The target was a substrate-binding domain-containing protein from Micrococcales, possibly a single domain of the full protein.

Target sequence: MTVLRGDFTRASGRRAAEELLAAGVPAALIAANDQMALGALDVLRGAGIRVPDDVLVTGFDGIEAAALSQPPLTTIRQPMIDLGRAAVQVLARRLENAEADPVVARLPLQILLRESSQRPV

Its site comprised strands near the N-terminus, a largely hydrophobic surface beside them, and loops toward the C-terminus. The starting design was a 69-residue minibinder.

Starting sequence: QTFQAPLDKEKILKSKKVKDFVFDPNDDDPDNIVELLFLVQYLLEYGTEEEVEEFAEKNGVAFIWPSSS

Predicted structure:
């Protein structure tokens, strides 16, 4: 059992981790978002499974709760720059070249390394 | 601690890092987990279920994933 299903909610992450416990604990558990990773941490902690000592856990999003969990959760944040959509649209109207796209620039991913994936030295 | 990990589909495919990567859970170098997560982000955006499962089995990892099909 290598792929568990969830719907991005914390509850689905808890259910997935319960299934994982029945099948055997992997070296790393990687959730597609932080909420599911936090749900998994709830279940693993309740079962006495140590993170990171027994299994690494990571998420995605960089939500505030991930920094405050036990242990704090390694995650990924994708910062965005909103370049002032209204200002771009005003300029496009004045130039009558109204094909200016709304721009949300995607900066490189930022990996936030925390205790959930970093064993003590 | 923040690492920038640009997602470049063409670069990842040319390097074949997804097929050649072997995760060592006992290696404490933070670059080990950074590279793993970089390749996982590629798989989230572009991978088939078969590619995701194959990567997971090879590397001893499990995913909590949305259904894509």
């Amino acid at each position: 059992m290598t792929v568990l299903r969830g719907d991005f909610t914390r509850a689905s992450g808890r259910r997935a981790a319960e299934e994982l416990l029945a099948a055997g604990v992997p070296a790393a558990l990687i959730a597609a978002n932080d909420q599911m990773a936090l749900g998994a941490l709830d279940v693993l902690r309740g079962a006495g499974i140590r993170v990171p000592d027994d299994v690494l856990v990571t998420g995605f999003d960089g939500i505030e709760a991930a920094a405050l969990s036990q242990p704090p959760l390694t995650t990924i944040r994708q910062p965005m720059i909103d370049l002032g959509r209204a200002a771009v649209q005003v300029l496009a109207r004045r130039l009558e070249n109204a094909e200016a796209d709304p721009v949300v620039a995607r900066l490189p991913l930022q990996i936030l390394l925390r205790e959930s994936s970093q064993r003590p030295v | 601690q923040t690492f920038q990990a640009p997602l470049d589909k063409e670069k990842i495919l040319k390097s074949k890092k997804v097929k050649d990567f072997v995760f060592d859970p006992n290696d404490d170098d933070p670059d080990n987990i950074v590279e793993l997560l970089f390749l996982v982000q590629y798989l989230l955006e572009y991978g088939t279920e078969e590619e995701v499962e194959e990567f997971a089995e090879k590397n001893g990892v499990a995913f909590i994933w949305p259904s894509s099909s």

Binder residues 62 to 65 formed a strand that hydrogen-bonded to the backbone around target Leu4 and Ile30. The binder's second helix lay across target Ile30, Ile76 and Ile111. All structures and binding outcomes here were computed, and none was measured. Each round made substitutions in the best binder so far, the parent sequence.

In round 1, predicted affinity after isoleucine 33 to leucine and valine 61 to isoleucine was about unchanged. Residue 33, in the second helix, moved from target Ser117 to Leu113, while loop residue 61 kept target Ile30 but left Ala28. Both stayed hydrophobic, which may explain the tolerance. The parent sequence stood.

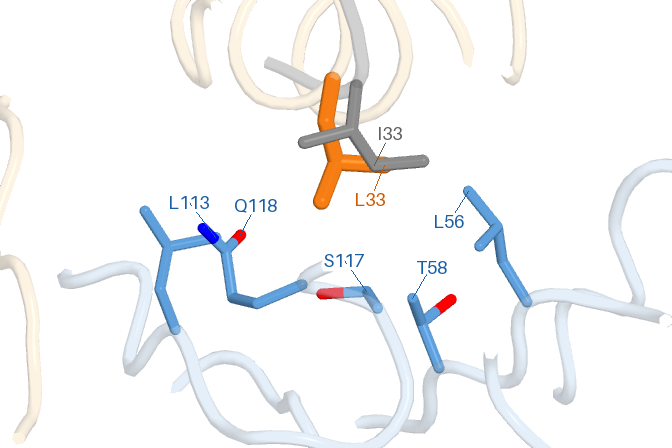
Isoleucine 33 to leucine near target Leu113 and Ser117, with the old side chain gray, the new one orange and target residues blue. In every panel, a dashed line is a polar contact in that particular model; the discussion ignores those that don't recur across predictions.

In round 2, proline 6 to leucine, isoleucine 33 to proline and glutamate 49 to proline seemed to leave predicted affinity far lower. Residue 6 left target Pro108, residue 33 only grazed target Ser117, and the salt bridge from residue 49 to target Arg5 vanished. Both new prolines fell in helices, which they may have distorted.

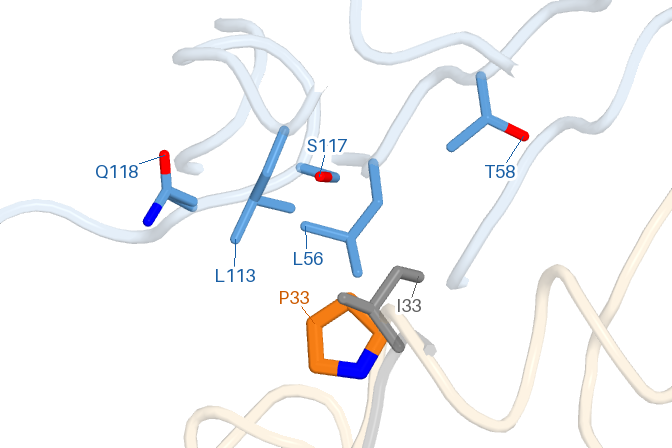
Isoleucine 33 to proline near target Leu113 and Ser117.

Round 3 changed glutamine 1 to leucine, phenylalanine 23 to leucine and alanine 62 to phenylalanine. Predicted binding declined. The ring at 62 kept the strand's hydrogen bonds and reached further, to target Met1, Leu4 and Leu20, but residue 23 lost target Leu56. Broader contact at 62 did not make a better design.

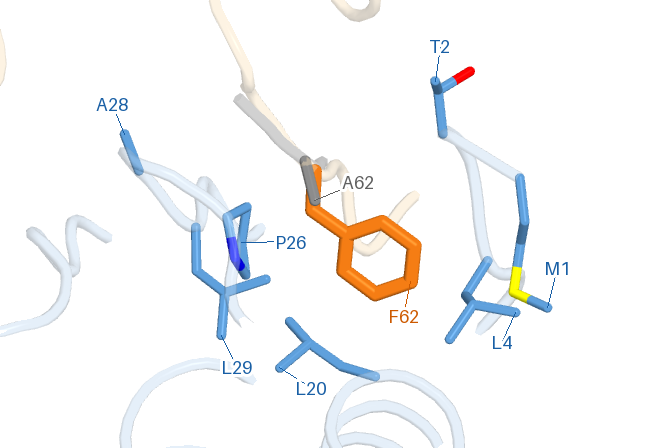
Alanine 62 to phenylalanine near target Met1, Leu4, Leu20 and Pro26.

In round 4, the variant with alanine 56 to leucine and isoleucine 64 to arginine was predicted to lose much of its affinity. The model could not place it reliably. Binder Ile64 had nestled among target Ala16, Leu29, Ala31 and Met36, a nonpolar pocket probably hostile to a charge. Leucine at 56 may also have crowded target Thr2.

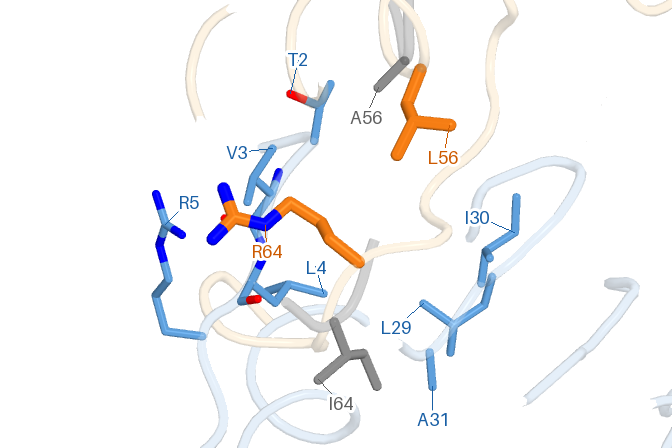
Isoleucine 64 to arginine and alanine 56 to leucine, overlaid on the parent pose near target Thr2, Leu29 and Ala31.

The round 5 variant, phenylalanine 63 to isoleucine with serine 69 to asparagine, was a keeper, predicted to bind better. Residue 63 gave up target Ile30 but kept its backbone bonds to target Thr2 and Leu4. Binder Phe38, Glu53 and Ala62 gained target Leu109, Val3 and Leu20, respectively. Isoleucine favors strands and may have improved the seating, although residue 69, which stayed off the target, could have contributed. This became the parent sequence.

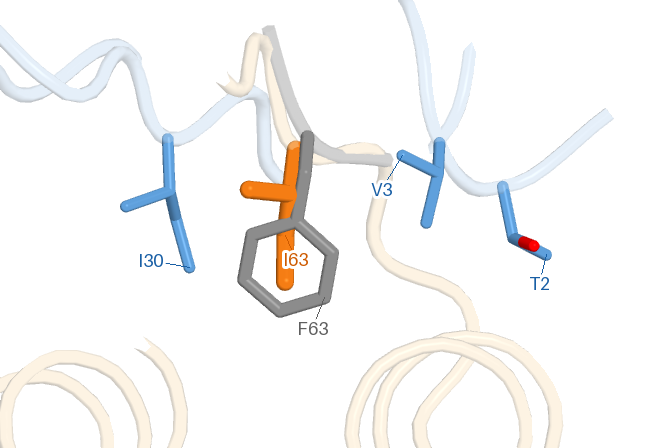
Phenylalanine 63 to isoleucine near target Thr2, Val3 and Ile30.

In round 6, modelled affinity after phenylalanine 23 to histidine, alanine 56 to glycine and alanine 62 to valine was greatly reduced. Residue 23 lost target Ala27, and the binder shifted, breaking its Glu45 salt bridge with target Arg106. Valine reached target Leu4 and Leu29 but may have wedged the strand, while glycine could have loosened the third helix.

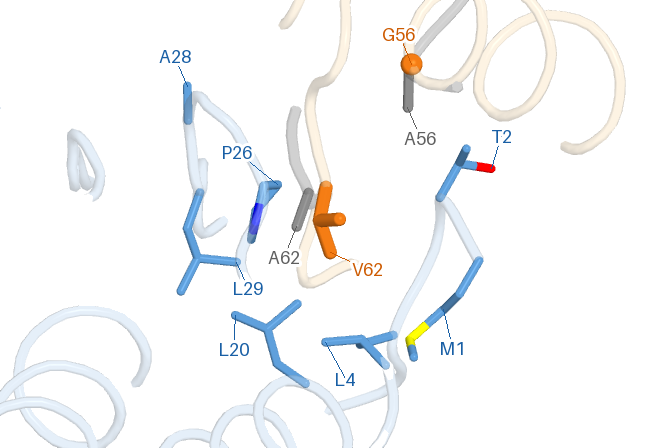
Alanine 62 to valine and alanine 56 to glycine near target Thr2, Leu4 and Leu20, with the old binder overlaid on the new pose.

In round 7, phenylalanine 3 to leucine, glutamate 45 to alanine and valine 61 to glutamine appeared to leave predicted affinity much lower. No dependable complex emerged. The original side chains had met target Leu113, Arg106 and Ile30, respectively, so a salt bridge and hydrophobic packing were at stake together.

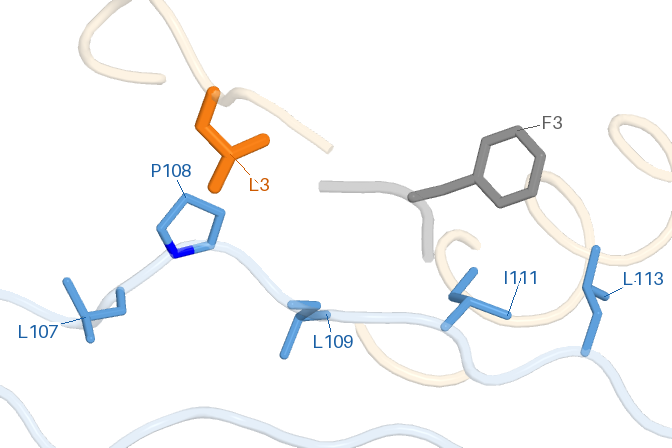
Phenylalanine 3 to leucine, overlaid on the parent pose near target Ile111 and Leu113.

Round 8 changed leucine 36 to isoleucine, glutamate 49 to tyrosine and glutamate 53 to tryptophan. The computed outcome was a decline in binding. Residue 36 kept target Ile30, and both rings lay against target Val3. Tyrosine could not retain the salt bridge to target Arg5, a plausible cost.

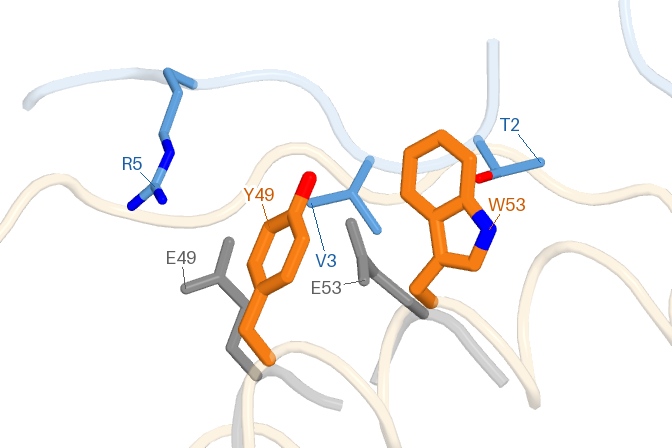
Glutamate 53 to tryptophan and glutamate 49 to tyrosine near target Val3 and Arg5, with the old binder overlaid on the new pose.

In round 9, the variant with valine 61 to glutamine and proline 66 to glutamine was expected to lose affinity heavily. Its placement was uncertain. Valine had covered target Ala28 and Ile30, and proline target Phe8 and Ala32. Glutamine 61 also featured in round 7, suggesting that a polar amide suited this nonpolar spot poorly.

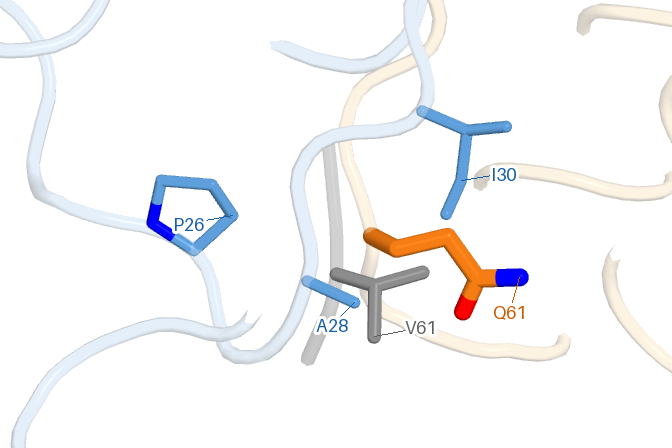
Valine 61 to glutamine near target Pro26, Ala28 and Ile30.

The round 10 variant, valine 40 to alanine with alanine 62 to arginine, was dropped, with weaker predicted binding. Arginine added a hydrogen bond to the target Met1 backbone, and residue 40 still reached target Ile30. However, binder Val61 lost target Ile30, and the salt bridge to target Arg106 disappeared, suggesting a disturbed fit.

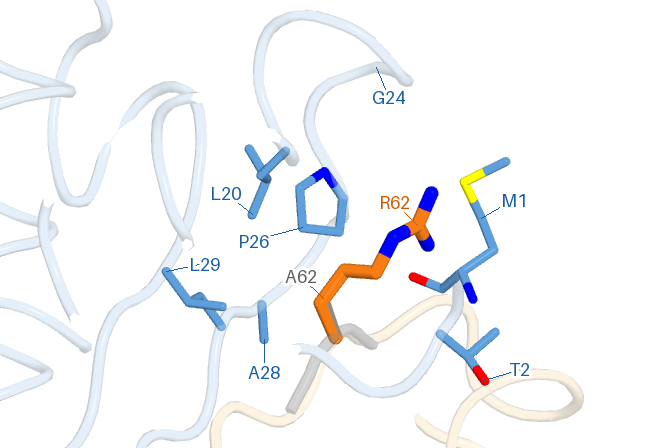
Alanine 62 to arginine near target Met1, Thr2, Leu20 and Pro26.

In round 11, predicted affinity after glutamate 53 to glutamine, alanine 62 to phenylalanine and isoleucine 64 to methionine was reduced. Residue 53 kept target Val3, and methionine traded target Leu4 for Gly13 and Ala17. The ring at 62 again spread across the target's N-terminal residues, and its bulk may have cost more than those contacts returned.

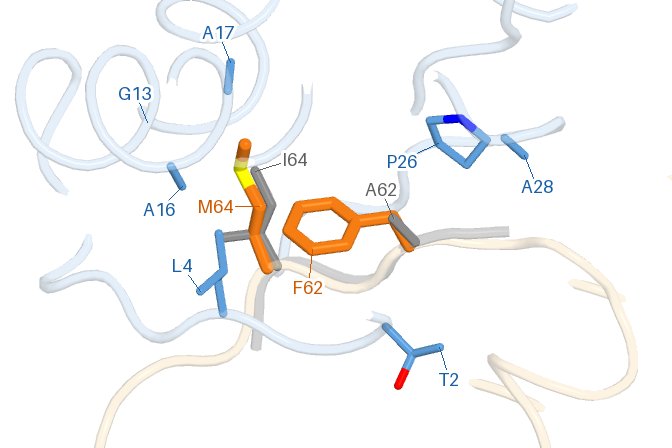
Isoleucine 64 to methionine and alanine 62 to phenylalanine near target Leu4, Ala16 and Pro26.

In round 12, aspartate 20 to tyrosine, valine 61 to isoleucine and proline 66 to asparagine seemed to leave predicted affinity higher. Residue 20 stayed clear of the target. Residue 61 kept target Ala28 but lost Ile30, and residue 66 kept target Phe8 but lost Ala32. These contacts did not explain the gain. All three substitutions entered the parent sequence.

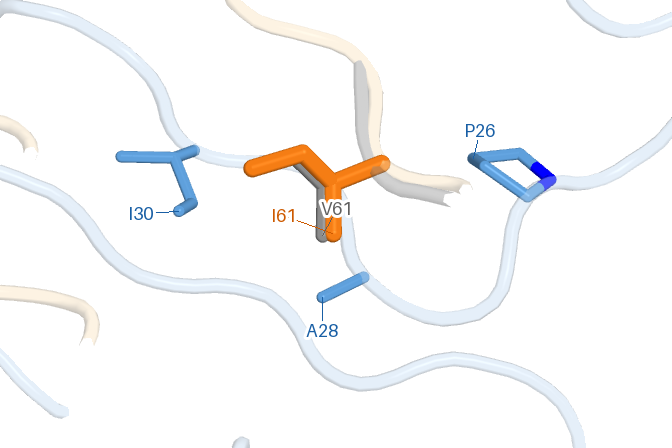
Valine 61 to isoleucine near target Pro26, Ala28 and Ile30.

Round 13 changed alanine 56 to proline, glutamate 57 to arginine and alanine 62 to histidine. Modelled binding declined steeply, with no trustworthy placement. Residues 56 and 57 had rested against target Thr2. Proline may have broken their helix, and histidine again added bulk beside target Leu20 and Pro26.

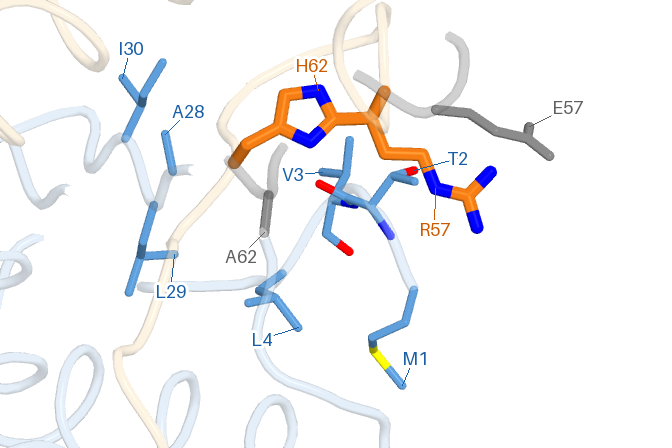
Alanine 62 to histidine and glutamate 57 to arginine, overlaid on the parent pose near target Met1, Thr2 and Ala28.

In round 14, the variant with glutamine 1 to threonine, leucine 36 to isoleucine and valine 52 to methionine was predicted to lose considerable affinity. Threonine brushed target Gln110 and Ile111, residue 36 kept target Ile30, and methionine settled against target Val3. Binder Gln41 lost target Leu109, but such modest changes hardly accounted for the drop.

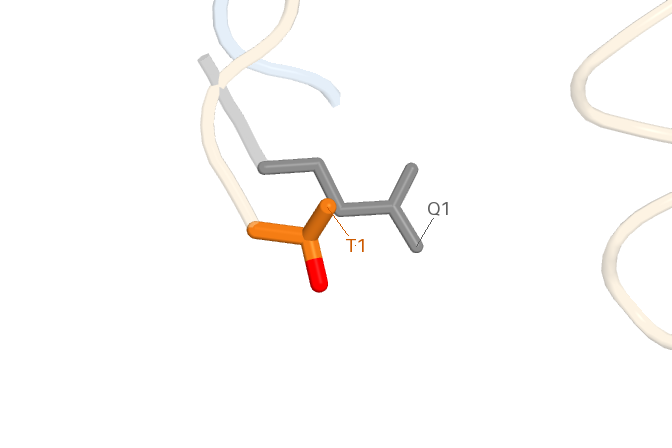
Glutamine 1 to threonine, with no target residue close enough to draw.

The round 15 variant, with glutamine 1 to serine, glutamine 41 to arginine and isoleucine 64 to leucine, showed no real gain or loss in predicted binding. Arginine kept target Phe60 but left Ile76 and Leu109. Leucine still sat among target Ala16, Ala31 and Met36, apparently fitting because it matched isoleucine in size and character. The parent sequence stood.

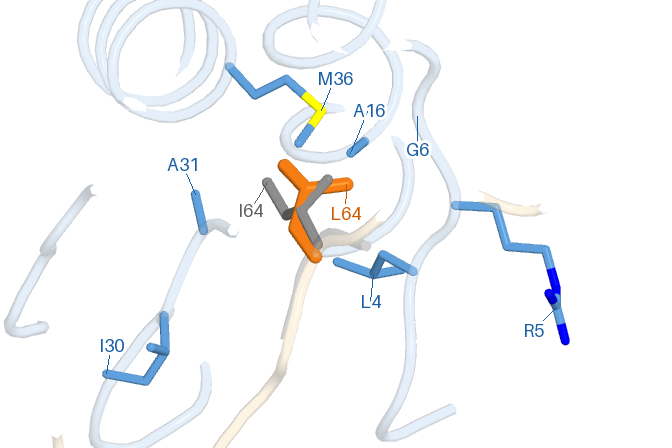
Isoleucine 64 to leucine near target Leu4, Ala16, Ala31 and Met36.

In round 16, computed affinity after proline 25 to valine, leucine 37 to tryptophan and isoleucine 64 to phenylalanine was sharply reduced. The model found no convincing arrangement. Binder Pro25 had met target Ala27 and Arg119, and binder Leu37 had fitted among target Ile30, Thr58, Ile76 and Ile111. Rings at 37 and 64 may have overfilled their pockets.

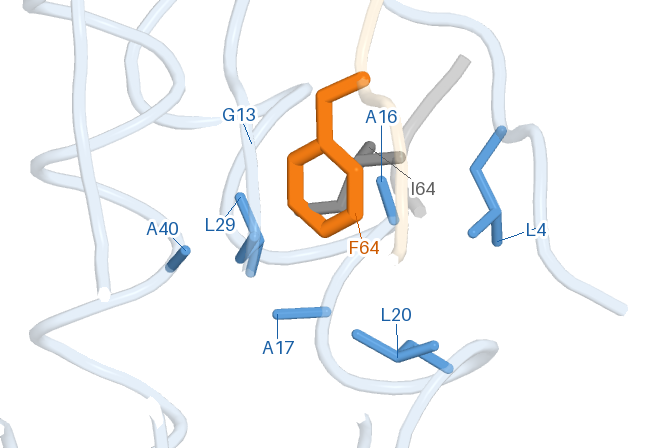
Isoleucine 64 to phenylalanine near target Leu4, Ala16, Leu20 and Leu29.

In round 17, proline 6 to aspartate, leucine 37 to glutamate and leucine 44 to phenylalanine appeared to leave predicted affinity far lower. Aspartate reached target Arg106, and phenylalanine target Ala32. Glutamate hydrogen-bonded to target Thr58 but lost Ile30 and Ile111. That bond probably could not pay for placing a charge among hydrophobic side chains.

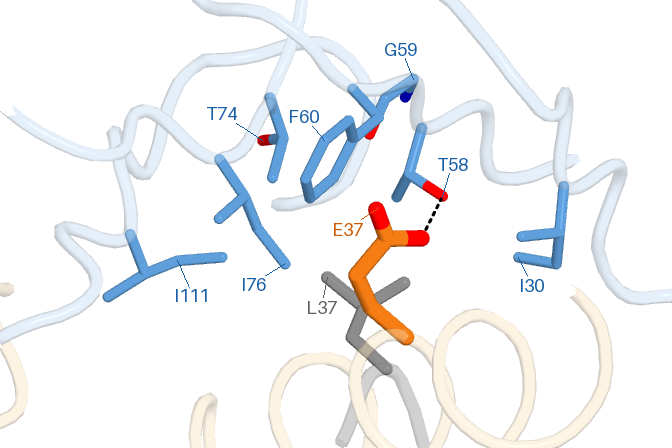
Leucine 37 to glutamate near target Ile30, Thr58, Ile76 and Ile111.

Round 18 changed serine 15 to glutamate and lysine 58 to arginine. Predicted binding was essentially unchanged. Neither helical position engaged the target before or after. The binder's N-terminus gained backbone bonds to target Ile111 and Leu113 without evident benefit, and the parent sequence was retained.

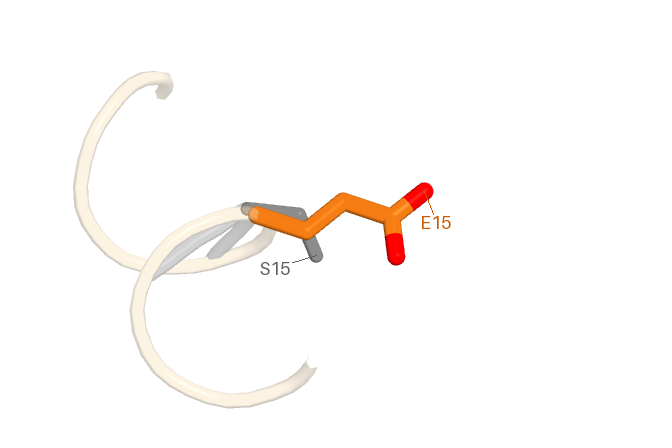
Serine 15 to glutamate, with no target residue close enough to draw.

In round 19, the variant with proline 30 to tryptophan and serine 67 to glutamate was expected to lose much affinity. Tryptophan firmed up a faint contact with target Leu113, and residue 67 gained a backbone bond to target Gly6. Binder Ile33 and Gln41 lost target Thr58 and Leu109, respectively, so the ring may have unsettled the second helix.

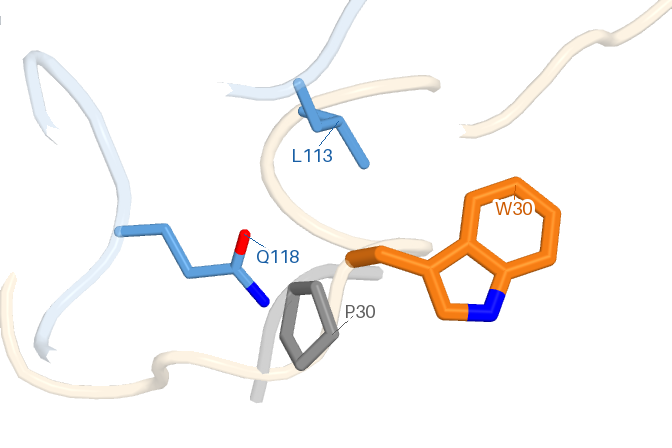
Proline 30 to tryptophan near target Leu113 and Gln118.

The best design came from round 12, with a confidently modelled interface and better predicted binding than the start. It carried aspartate 20 to tyrosine, valine 61 to isoleucine, phenylalanine 63 to isoleucine, proline 66 to asparagine and serine 69 to asparagine.

Final sequence: QTFQAPLDKEKILKSKKVKYFVFDPNDDDPDNIVELLFLVQYLLEYGTEEEVEEFAEKNGIAIIWNSSN

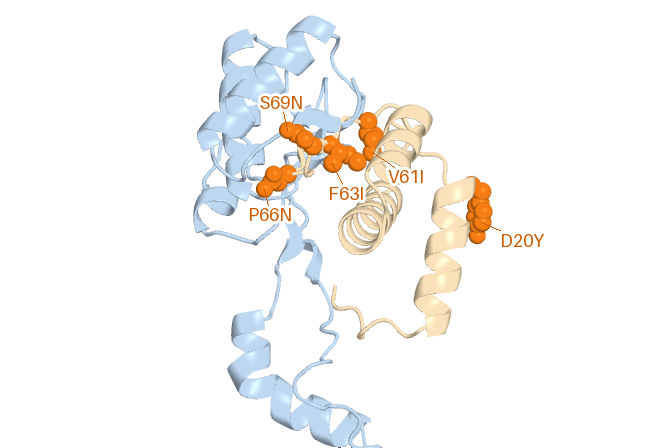
The final complex, with the target pale blue, the binder pale orange and side chains differing from the start as orange spheres.

Because substitutions always came in groups, preferences at single positions remained inferences. The predictions favored a binder strand at 62 to 65, paired with the target backbone on both sides. It did best with small alanine at 62, isoleucine at 63, and isoleucine or leucine at 64 in the pocket by target Ala16 and Met36, preceded by valine or isoleucine at 61. On the second helix, the predictions favored leucine at 37 against target Ile30, Ile76 and Ile111, flanked by hydrophobic Val34, Leu36, Phe38 and Val40. On the third, they favored alanine at 56 beside target Thr2 and glutamate at 49 opposite target Arg5. They argued against charges or rings at 37 and 64, anything larger at 62, glutamine at 61 and new prolines within helices, and extra contacts alone did not signal better predicted binding.